# Fitting a helical minibinder to Nosema sorting nexin-3

The binder covers a surface of Nosema sorting nexin-3 where strands and loops from the start of the chain meet a helix from further along. It is a mixed surface, with greasy side chains scattered among hydroxyl groups, charges and stretches of backbone. The minibinder has 64 residues and lays two helices against it.

Target sequence: MNILLETSISKTFCKNNKYTLYEIVCITNLPTKKNCFFKVHKRYSDFYVLHGKIKMHLKNLPPFPKKKYFKMDYSTITERMIMFDGYLRYLCHMVISNNITDECKALITSFLNIDSISLDK

Starting binder: MSRRERIEKLLKEYFEKNKNYVKLDLILMSGEKKNSKYKKEYDKTEKELEKIIKKLVKIIKEEQ

This is the structural model for those sequences.
């Protein structure tokens, strides 16, 4: 069985004029996920935490957008959508190609709400 | 065409159309021109993305 794990960032939402939520469309056939199509919502800080953990395990990561402490504009949101989309696609590729540690794989799947703890039947 | 090849083709189609969808979304949101052409293309692209997802889900469920 070929493992399928694909993501795409489809749109964004502004939460209370304070931060952006990125909608990640997920398609997978991993046995720990019953629904093969689902969506997760993540903000910049969620990606930032993931990146900090992942770079201890992977050396050749795609570019990651810089942290900003001031007002967000459309050009920043656009850049982040593109960068996060490519970043997640790379990580999913690493998961399905099994070129990473089990710990790193768990970080990625947990970020996408794919449970690695469920009883496997 | 094999199941793997069908999935790969549909995923390539999805990613290509999603890039256009994002561009159209930004045009409509950024104080773009009031042009019904962009809105029509946006809505059309959204429907095409939904059709691709339905095909992908169907192929995946057939395996399970």
């Amino acid at each position: 069985m070929n493992i399928l794990l694909e993501t795409s960032i489809s749109k964004t939402f502004c939460k209370n004029n304070k931060y952006t939520l990125y909608e990640i469309v997920c398609i997978t056939n991993l046995p720990t996920k019953k629904n093969c199509f689902f969506k997760v919502h993540k903000r910049y800080s969620d990606f930032y935490v993931l990146h900090g953990k992942i770079k201890m395990h992977l050396k050749n990561l795609p570019p990651f957008p810089k942290k900003k402490y001031f007002k967000m504009d459309y050009s920043t949101i656009t850049e982040r959508m593109i960068m996060f989309d490519g970043y997640l696609r790379y990580l999913c590729h690493m998961v399905i190609s099994n070129n990473i540690t089990d710990e790193c794989k768990a970080l990625i799947t947990s970020f996408l709400n794919i449970d690695s703890i469920s009883l496997d039947k | 065409m094999s199941r793997r090849e069908r999935i790969e083709k549909l995923l390539k189609e999805y990613f290509e159309k999603n890039k256009n969808y994002v561009k159209l979304d930004l045009i409509l949101m950024s104080g773009e021109k009031k042009n019904s052409k962009y809105k029509k293309e946006y809505d059309k692209t959204e429907k095409e993305l939904e059709k691709i997802i339905k095909k992908l889900v169907k192929i995946i469920k057939e395996e399970q």

All structures and outcomes here are computed, so each verdict reflects a predicted interface and no measured affinity. Every variant makes one mutation in the binder and is compared with the current lead, the best design so far, which at first is the starting sequence.

## 1. I60->K

I60, near the end of the binder's second helix, packs against L4 and C36 of the target. With lysine here, predicted affinity falls sharply, and the mutation is dropped. The model cannot place this variant reliably, so there are no new contacts to read. Probably a charged amine is a poor partner for two nonpolar side chains.

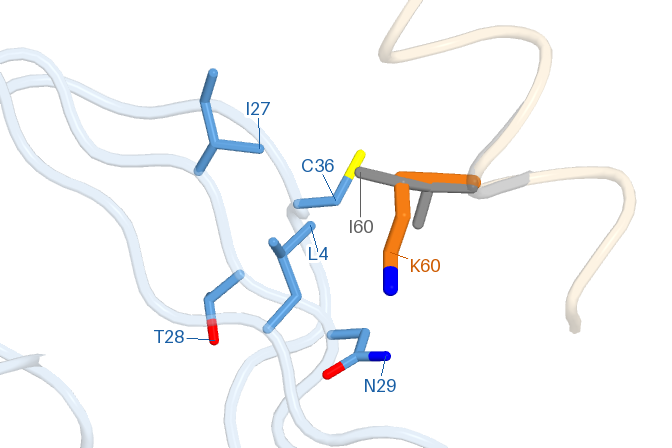
Binder I60->K, laid onto the earlier pose near target L4, I27 and C36, with the old side chain gray, the new one orange and target residues blue. These views use one predicted model apiece and draw its polar contacts as dashes; the discussion ignores those that don't recur across predictions.

## 2. I60->F

Phenylalanine keeps the position hydrophobic, putting a ring where isoleucine meets target L4 and C36. The variant is inferior by the score and is set aside. Its docking is uncertain, but the result suggests that shape matters as well as greasiness: a broad, rigid ring may not fit the space.

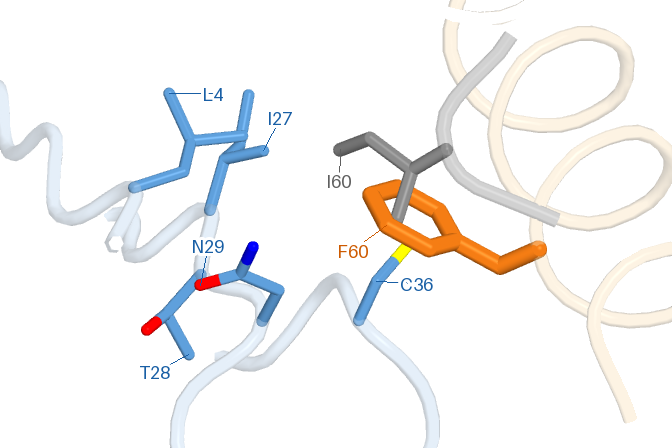
Binder I60->F beside target L4, I27, N29 and C36.

## 3. N18->W

N18, on the binder's first helix, hydrogen-bonds to target S8 and to the backbone of target I9. The calculation strongly disfavors tryptophan, so asparagine stays. No dependable complex emerges. A small amide can both donate and accept hydrogen bonds at close range, and a bulky indole presumably cannot do that job.

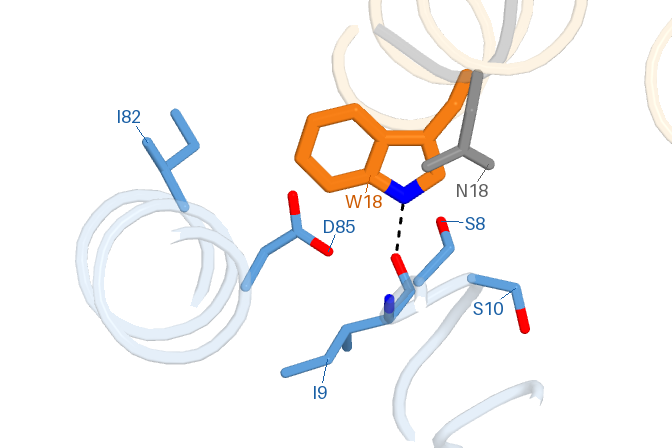
Binder N18->W with target S8, I9, S10 and D85.

## 4. I60->R

Arginine replaces the isoleucine that rests on target L4 and C36. Computed binding goes down steeply, and the lead is unchanged. Again the binding mode is unresolved. As with lysine, the likely cost is trading a compact hydrophobic contact for a long, charged side chain that prefers water.

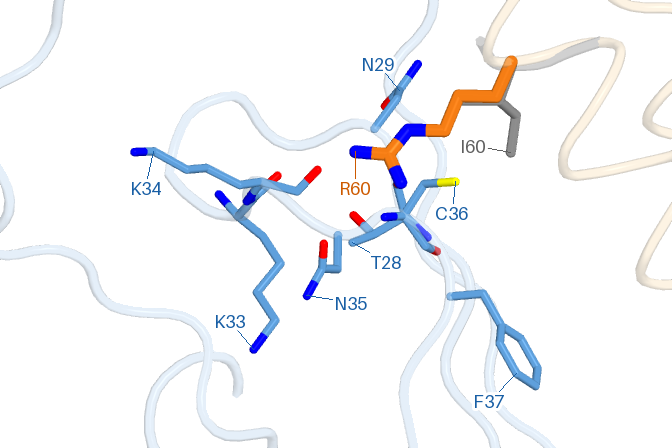
Binder I60->R, overlaid on the earlier pose, near target N29, K34, N35 and C36.

## 5. F15->L

The ring of F15, in the first helix, lies against target E6, S8 and R89. With leucine the binder is less likely to bind, by the model, and F15 is retained. The variant has no trustworthy pose. Leucine is hydrophobic too, so what it lacks may be the reach and flat face of a ring, which suits an arginine neighbor.

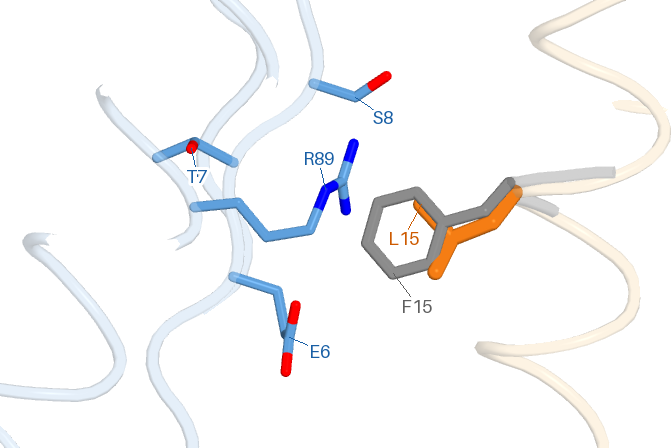
Binder F15->L among target E6, T7, S8 and R89.

## 6. V57->R

V57 sits about one turn before I60 in the binder and touches target C36. Predicted affinity falls with arginine, which is not kept. The model leaves the complex ill-defined; plausibly this long, charged residue cannot settle into a place that valine fills snugly.

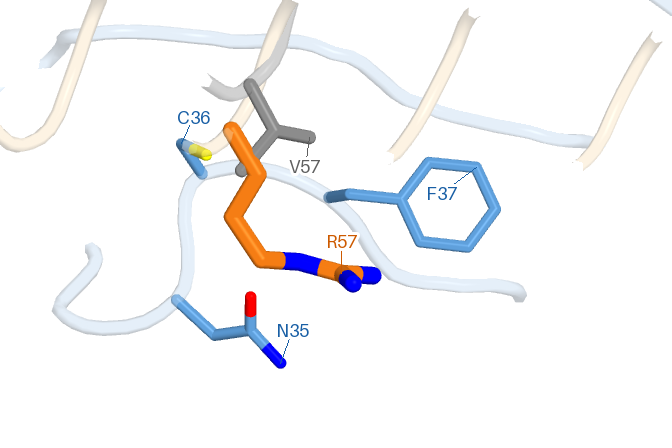
Binder V57->R next to target N35, C36 and F37.

## 7. R4->Y

At the start of the binder's first helix, R4 only grazes target N2. Tyrosine leaves computed binding essentially level, and the current lead stands. The ring does pack against N2, but an extra contact at the rim of the interface seems to be worth little.

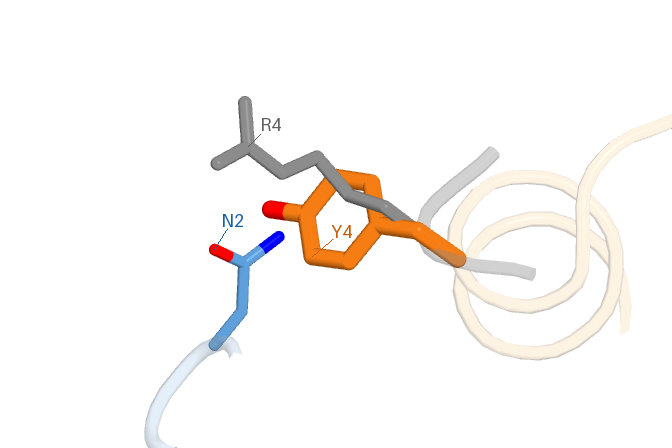
Binder R4->Y alongside target N2.

## 8. I60->Q

Glutamine offers an uncharged polar side chain in place of the isoleucine on target L4 and C36. This variant is far inferior by the score and is discarded. It has no well-defined placement on the target. Since glutamine is neutral, charge alone is unlikely to explain the lysine and arginine results; the position appears to need nonpolar surface.

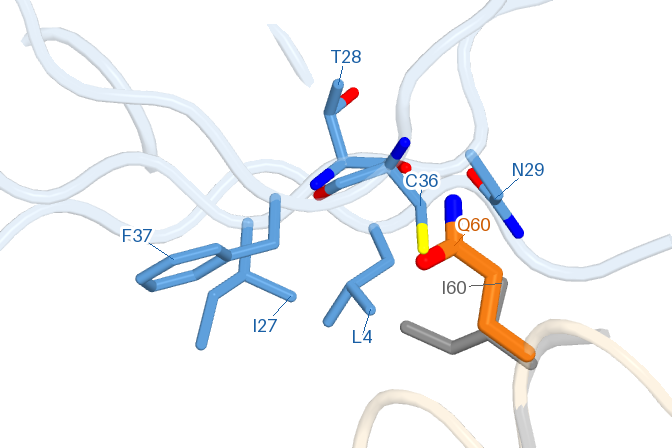
Binder I60->Q, superposed on the earlier pose, with target L4, I27, C36 and F37.

## 9. E63->M

E63, the binder's penultimate residue, rests against target M1. The calculation is indifferent to methionine, so glutamate remains. M63 touches the same target residue, and elsewhere binder Y21 picks up a contact with target K11. Both M1 and position 63 lie at chain ends, where mobility may limit the value of a better chemical match.

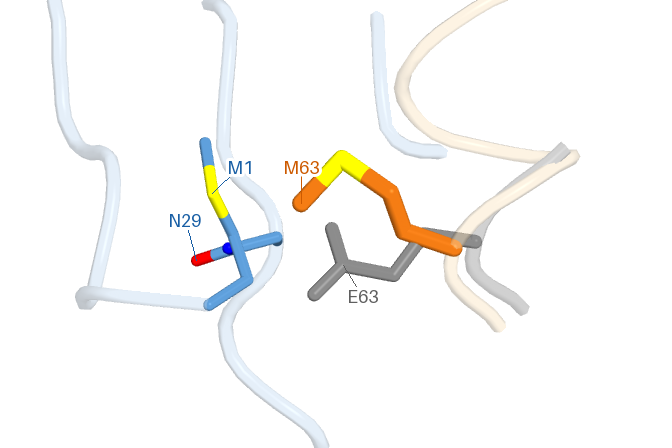
Binder E63->M near target M1 and N29.

## 10. I60->L

Leucine moves the branch point of the side chain that meets target L4 and C36. Predicted affinity holds about steady, and the lead keeps its isoleucine. L60 preserves both contacts, while binder Y21 again reaches target K11. An aliphatic residue of the same size evidently serves, whichever way it branches.

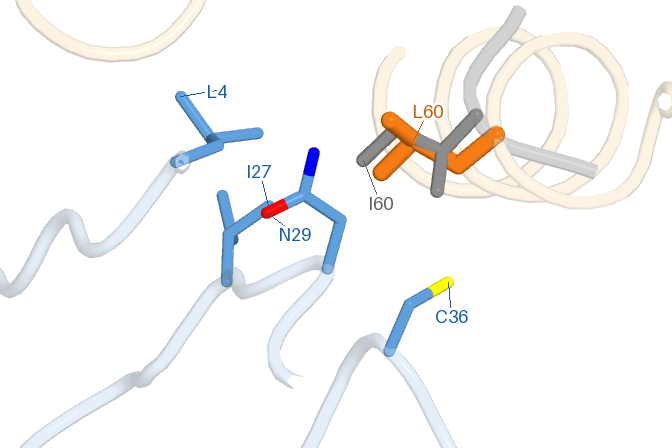
Binder I60->L with target L4, I27, N29 and C36.

## 11. V57->W

Here the binder's small valine against target C36 becomes a tryptophan. The variant is much less likely to bind, by the model, and goes no further. Its position on the target is uncertain. Taken with arginine, the result points to limited room, since two large side chains of very different chemistry both do worse than valine.

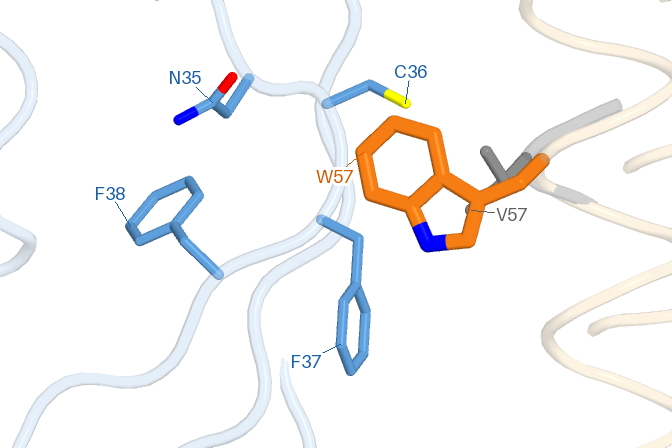
Binder V57->W, placed on the earlier pose, beside target N35, C36, F37 and F38.

## 12. V22->Q

V22, in the binder's first helix, packs against M81 on the target helix. With glutamine, computed binding goes up, and this variant becomes the current lead. Q22 keeps the M81 contact and adds hydrogen bonds to target D85 and the backbone of target I9. The gain probably comes from using the whole side chain: its methylene groups can provide packing while the amide bridges a target loop and helix.

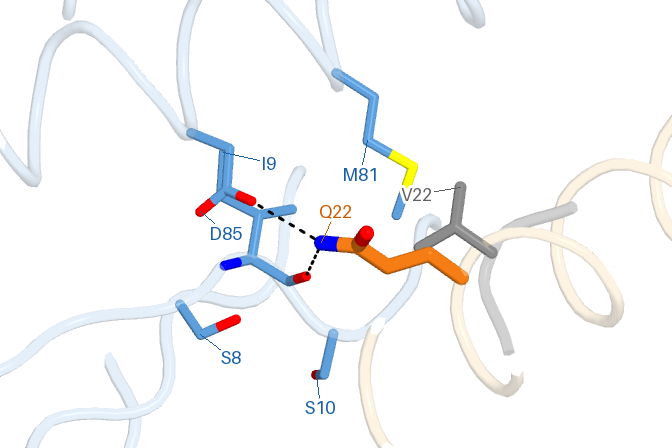
Binder V22->Q among target I9, S10, M81 and D85.

## 13. I60->Y

In the lead that now carries Q22, tyrosine takes the place of the isoleucine on target L4 and C36. Predicted affinity drops a long way, so I60 stays. The model finds no convincing arrangement for the pair. Tyrosine may combine two liabilities suggested earlier at this position, a bulky ring and a polar tip.

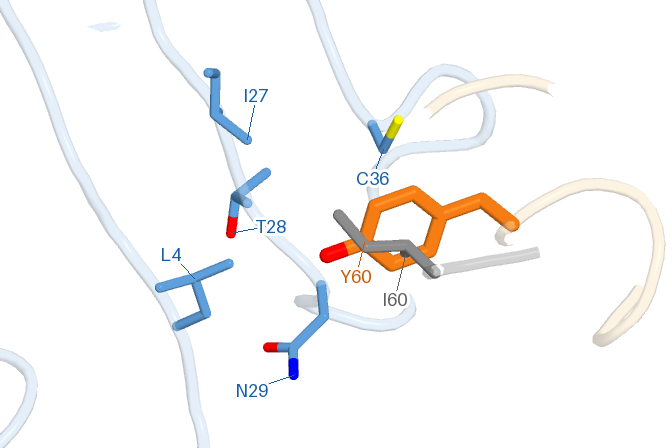
Binder I60->Y near target L4, I27, T28 and C36.

## 14. Y42->V

Y42, on the binder's second helix, makes only glancing contact with target K11. Valine is disfavored by the calculation and is not carried forward. V42 has no persistent contact with the target, although binder E46 gains a salt bridge to K11. These changes do not readily explain the loss. The tyrosine might help support the binder's own fold, but that is conjecture.

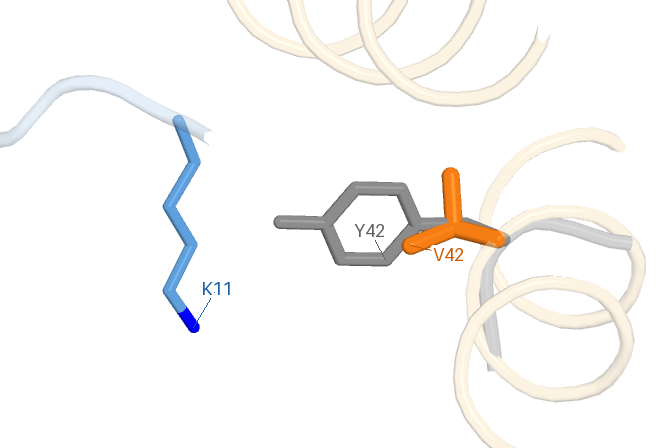
Binder Y42->V with target K11.

## 15. Y14->I

Y14, in the binder's first helix, just brushes target V25. With isoleucine, computed binding goes down a great deal, and the mutation is rejected. There is no reliable structure to inspect, and so light a contact hardly accounts for the effect. Perhaps a large ring is needed to cover the target strands, or the beta-branched isoleucine sits less comfortably in the helix.

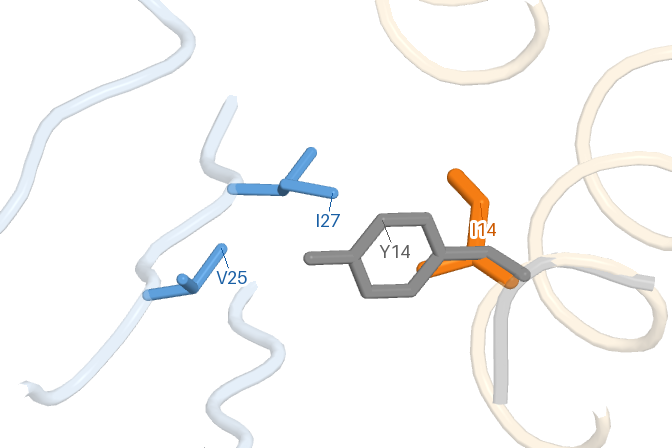
Binder Y14->I facing target V25 and I27.

## 16. Y14->W

The same tyrosine, with its slight touch on target V25, is now changed to tryptophan. This variant is superior by the score and takes over as the current lead, carrying W14 and Q22.

The indole spreads across target E6, T7, S8, V25 and I27 and hydrogen-bonds to S8. Binder N18 gives up its own bond to S8, while binder F15 and V57 gain packing on target R89 and F37, respectively. The series from isoleucine through tyrosine to tryptophan suggests that this patch of sheet rewards broad aromatic coverage.

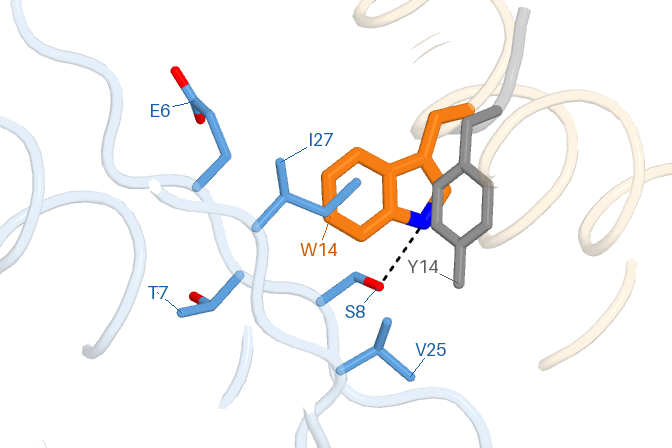
Binder W14, replacing tyrosine, with target E6, T7, S8, V25 and I27.

## 17. L11->R

In the current lead, binder L11 packs against target E6, about a turn from W14. Arginine makes the design less likely to bind, by the model, so leucine is kept.

R11 does form a salt bridge with E6 and packs on both E6 and target L4, and binder N18 gains packing on target S8. However, W14 loses its hydrogen bond to S8, F15 loses contact with E6, and N18 loses its bond to the target I9 backbone. The new ion pair apparently fails to repay the disturbance further along the helix.

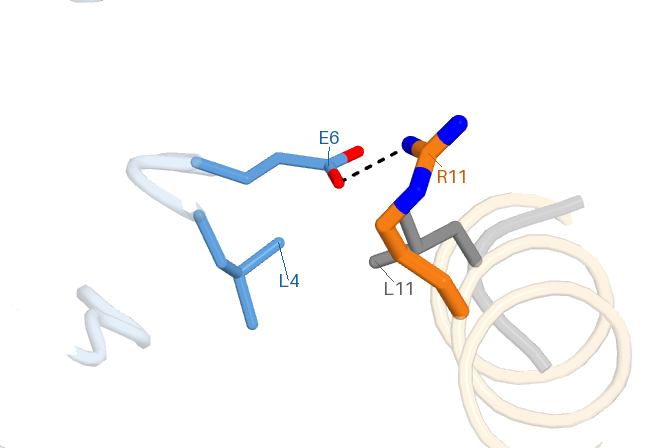
Binder L11->R beside target L4 and E6.

## 18. D25->F

D25, in the binder's first helix, packs against target K11 and hydrogen-bonds to both the side chain and backbone of target T12. Predicted affinity rises with phenylalanine, and the variant becomes the current lead.

The ring cannot make those hydrogen bonds, but it packs against target S10, K11, T12 and M81. Binder N18 shifts as well, losing its bond to the target I9 backbone, packing and hydrogen-bonding on S8, and adding a backbone hydrogen bond with S10. Binder W14 loses its bond to S8, and binder I53 its contact with target I27. The likely explanation is that broad packing is worth more here than the bonds of a carboxylate, which is costly to strip of water.

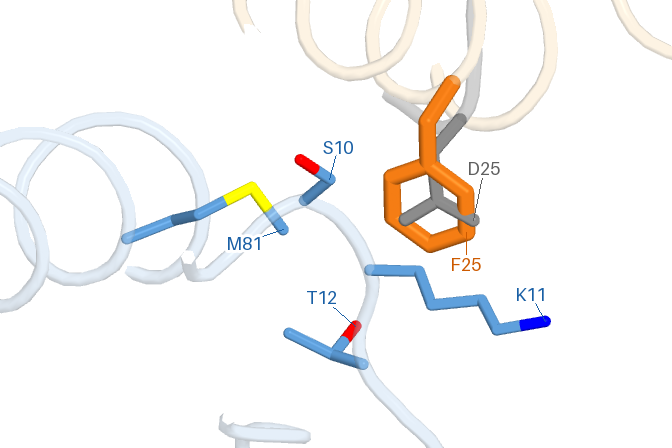
Binder D25->F with target S10, K11, T12 and M81.

## What this target wants from a binder

The best design overall combines V22->Q, Y14->W and D25->F, all on the first helix. Its interface is modelled with confidence, and its predicted binding is far stronger than that of the starting design.

Final binder: MSRRERIEKLLKEWFEKNKNYQKLFLILMSGEKKNSKYKKEYDKTEKELEKIIKKLVKIIKEEQ

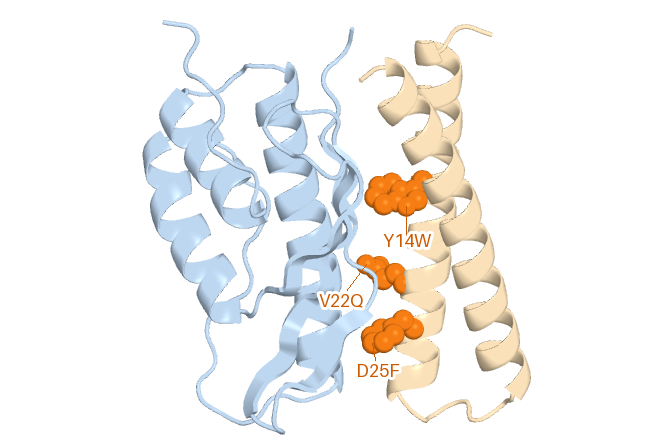
The final complex, with the target pale blue, the binder pale orange and the side chains that differ from the start as orange spheres.

The predictions favor a first helix that combines aromatic packing with well-placed amides. Binder position 14 does best with tryptophan across the target strands, position 15 with phenylalanine by target R89, and position 25 with phenylalanine between target S10, K11, T12 and M81. Among these rings, N18 supplies hydrogen bonds to target S8 and S10, and Q22 links the target I9 backbone to D85. Binder L26, M29 and S30 continue the interface around target Y74, I77 and T78, though they were not varied.

On the second helix, the predictions favor compact aliphatic residues: valine at 57 against target C36, and isoleucine or leucine at 60 against target L4 and C36. The substitutions tried at the rim, at binder positions 4 and 63, make little difference.

The calculation argues against charged, polar or aromatic residues at 60, large ones at 57 and tryptophan at 18. It also disfavors trading the rings at 14, 15 and 42 for smaller aliphatic side chains, even where the ring scarcely meets the target. Arginine at 11 is one to avoid as well, since its modelled salt bridge comes with the loss of neighboring contacts.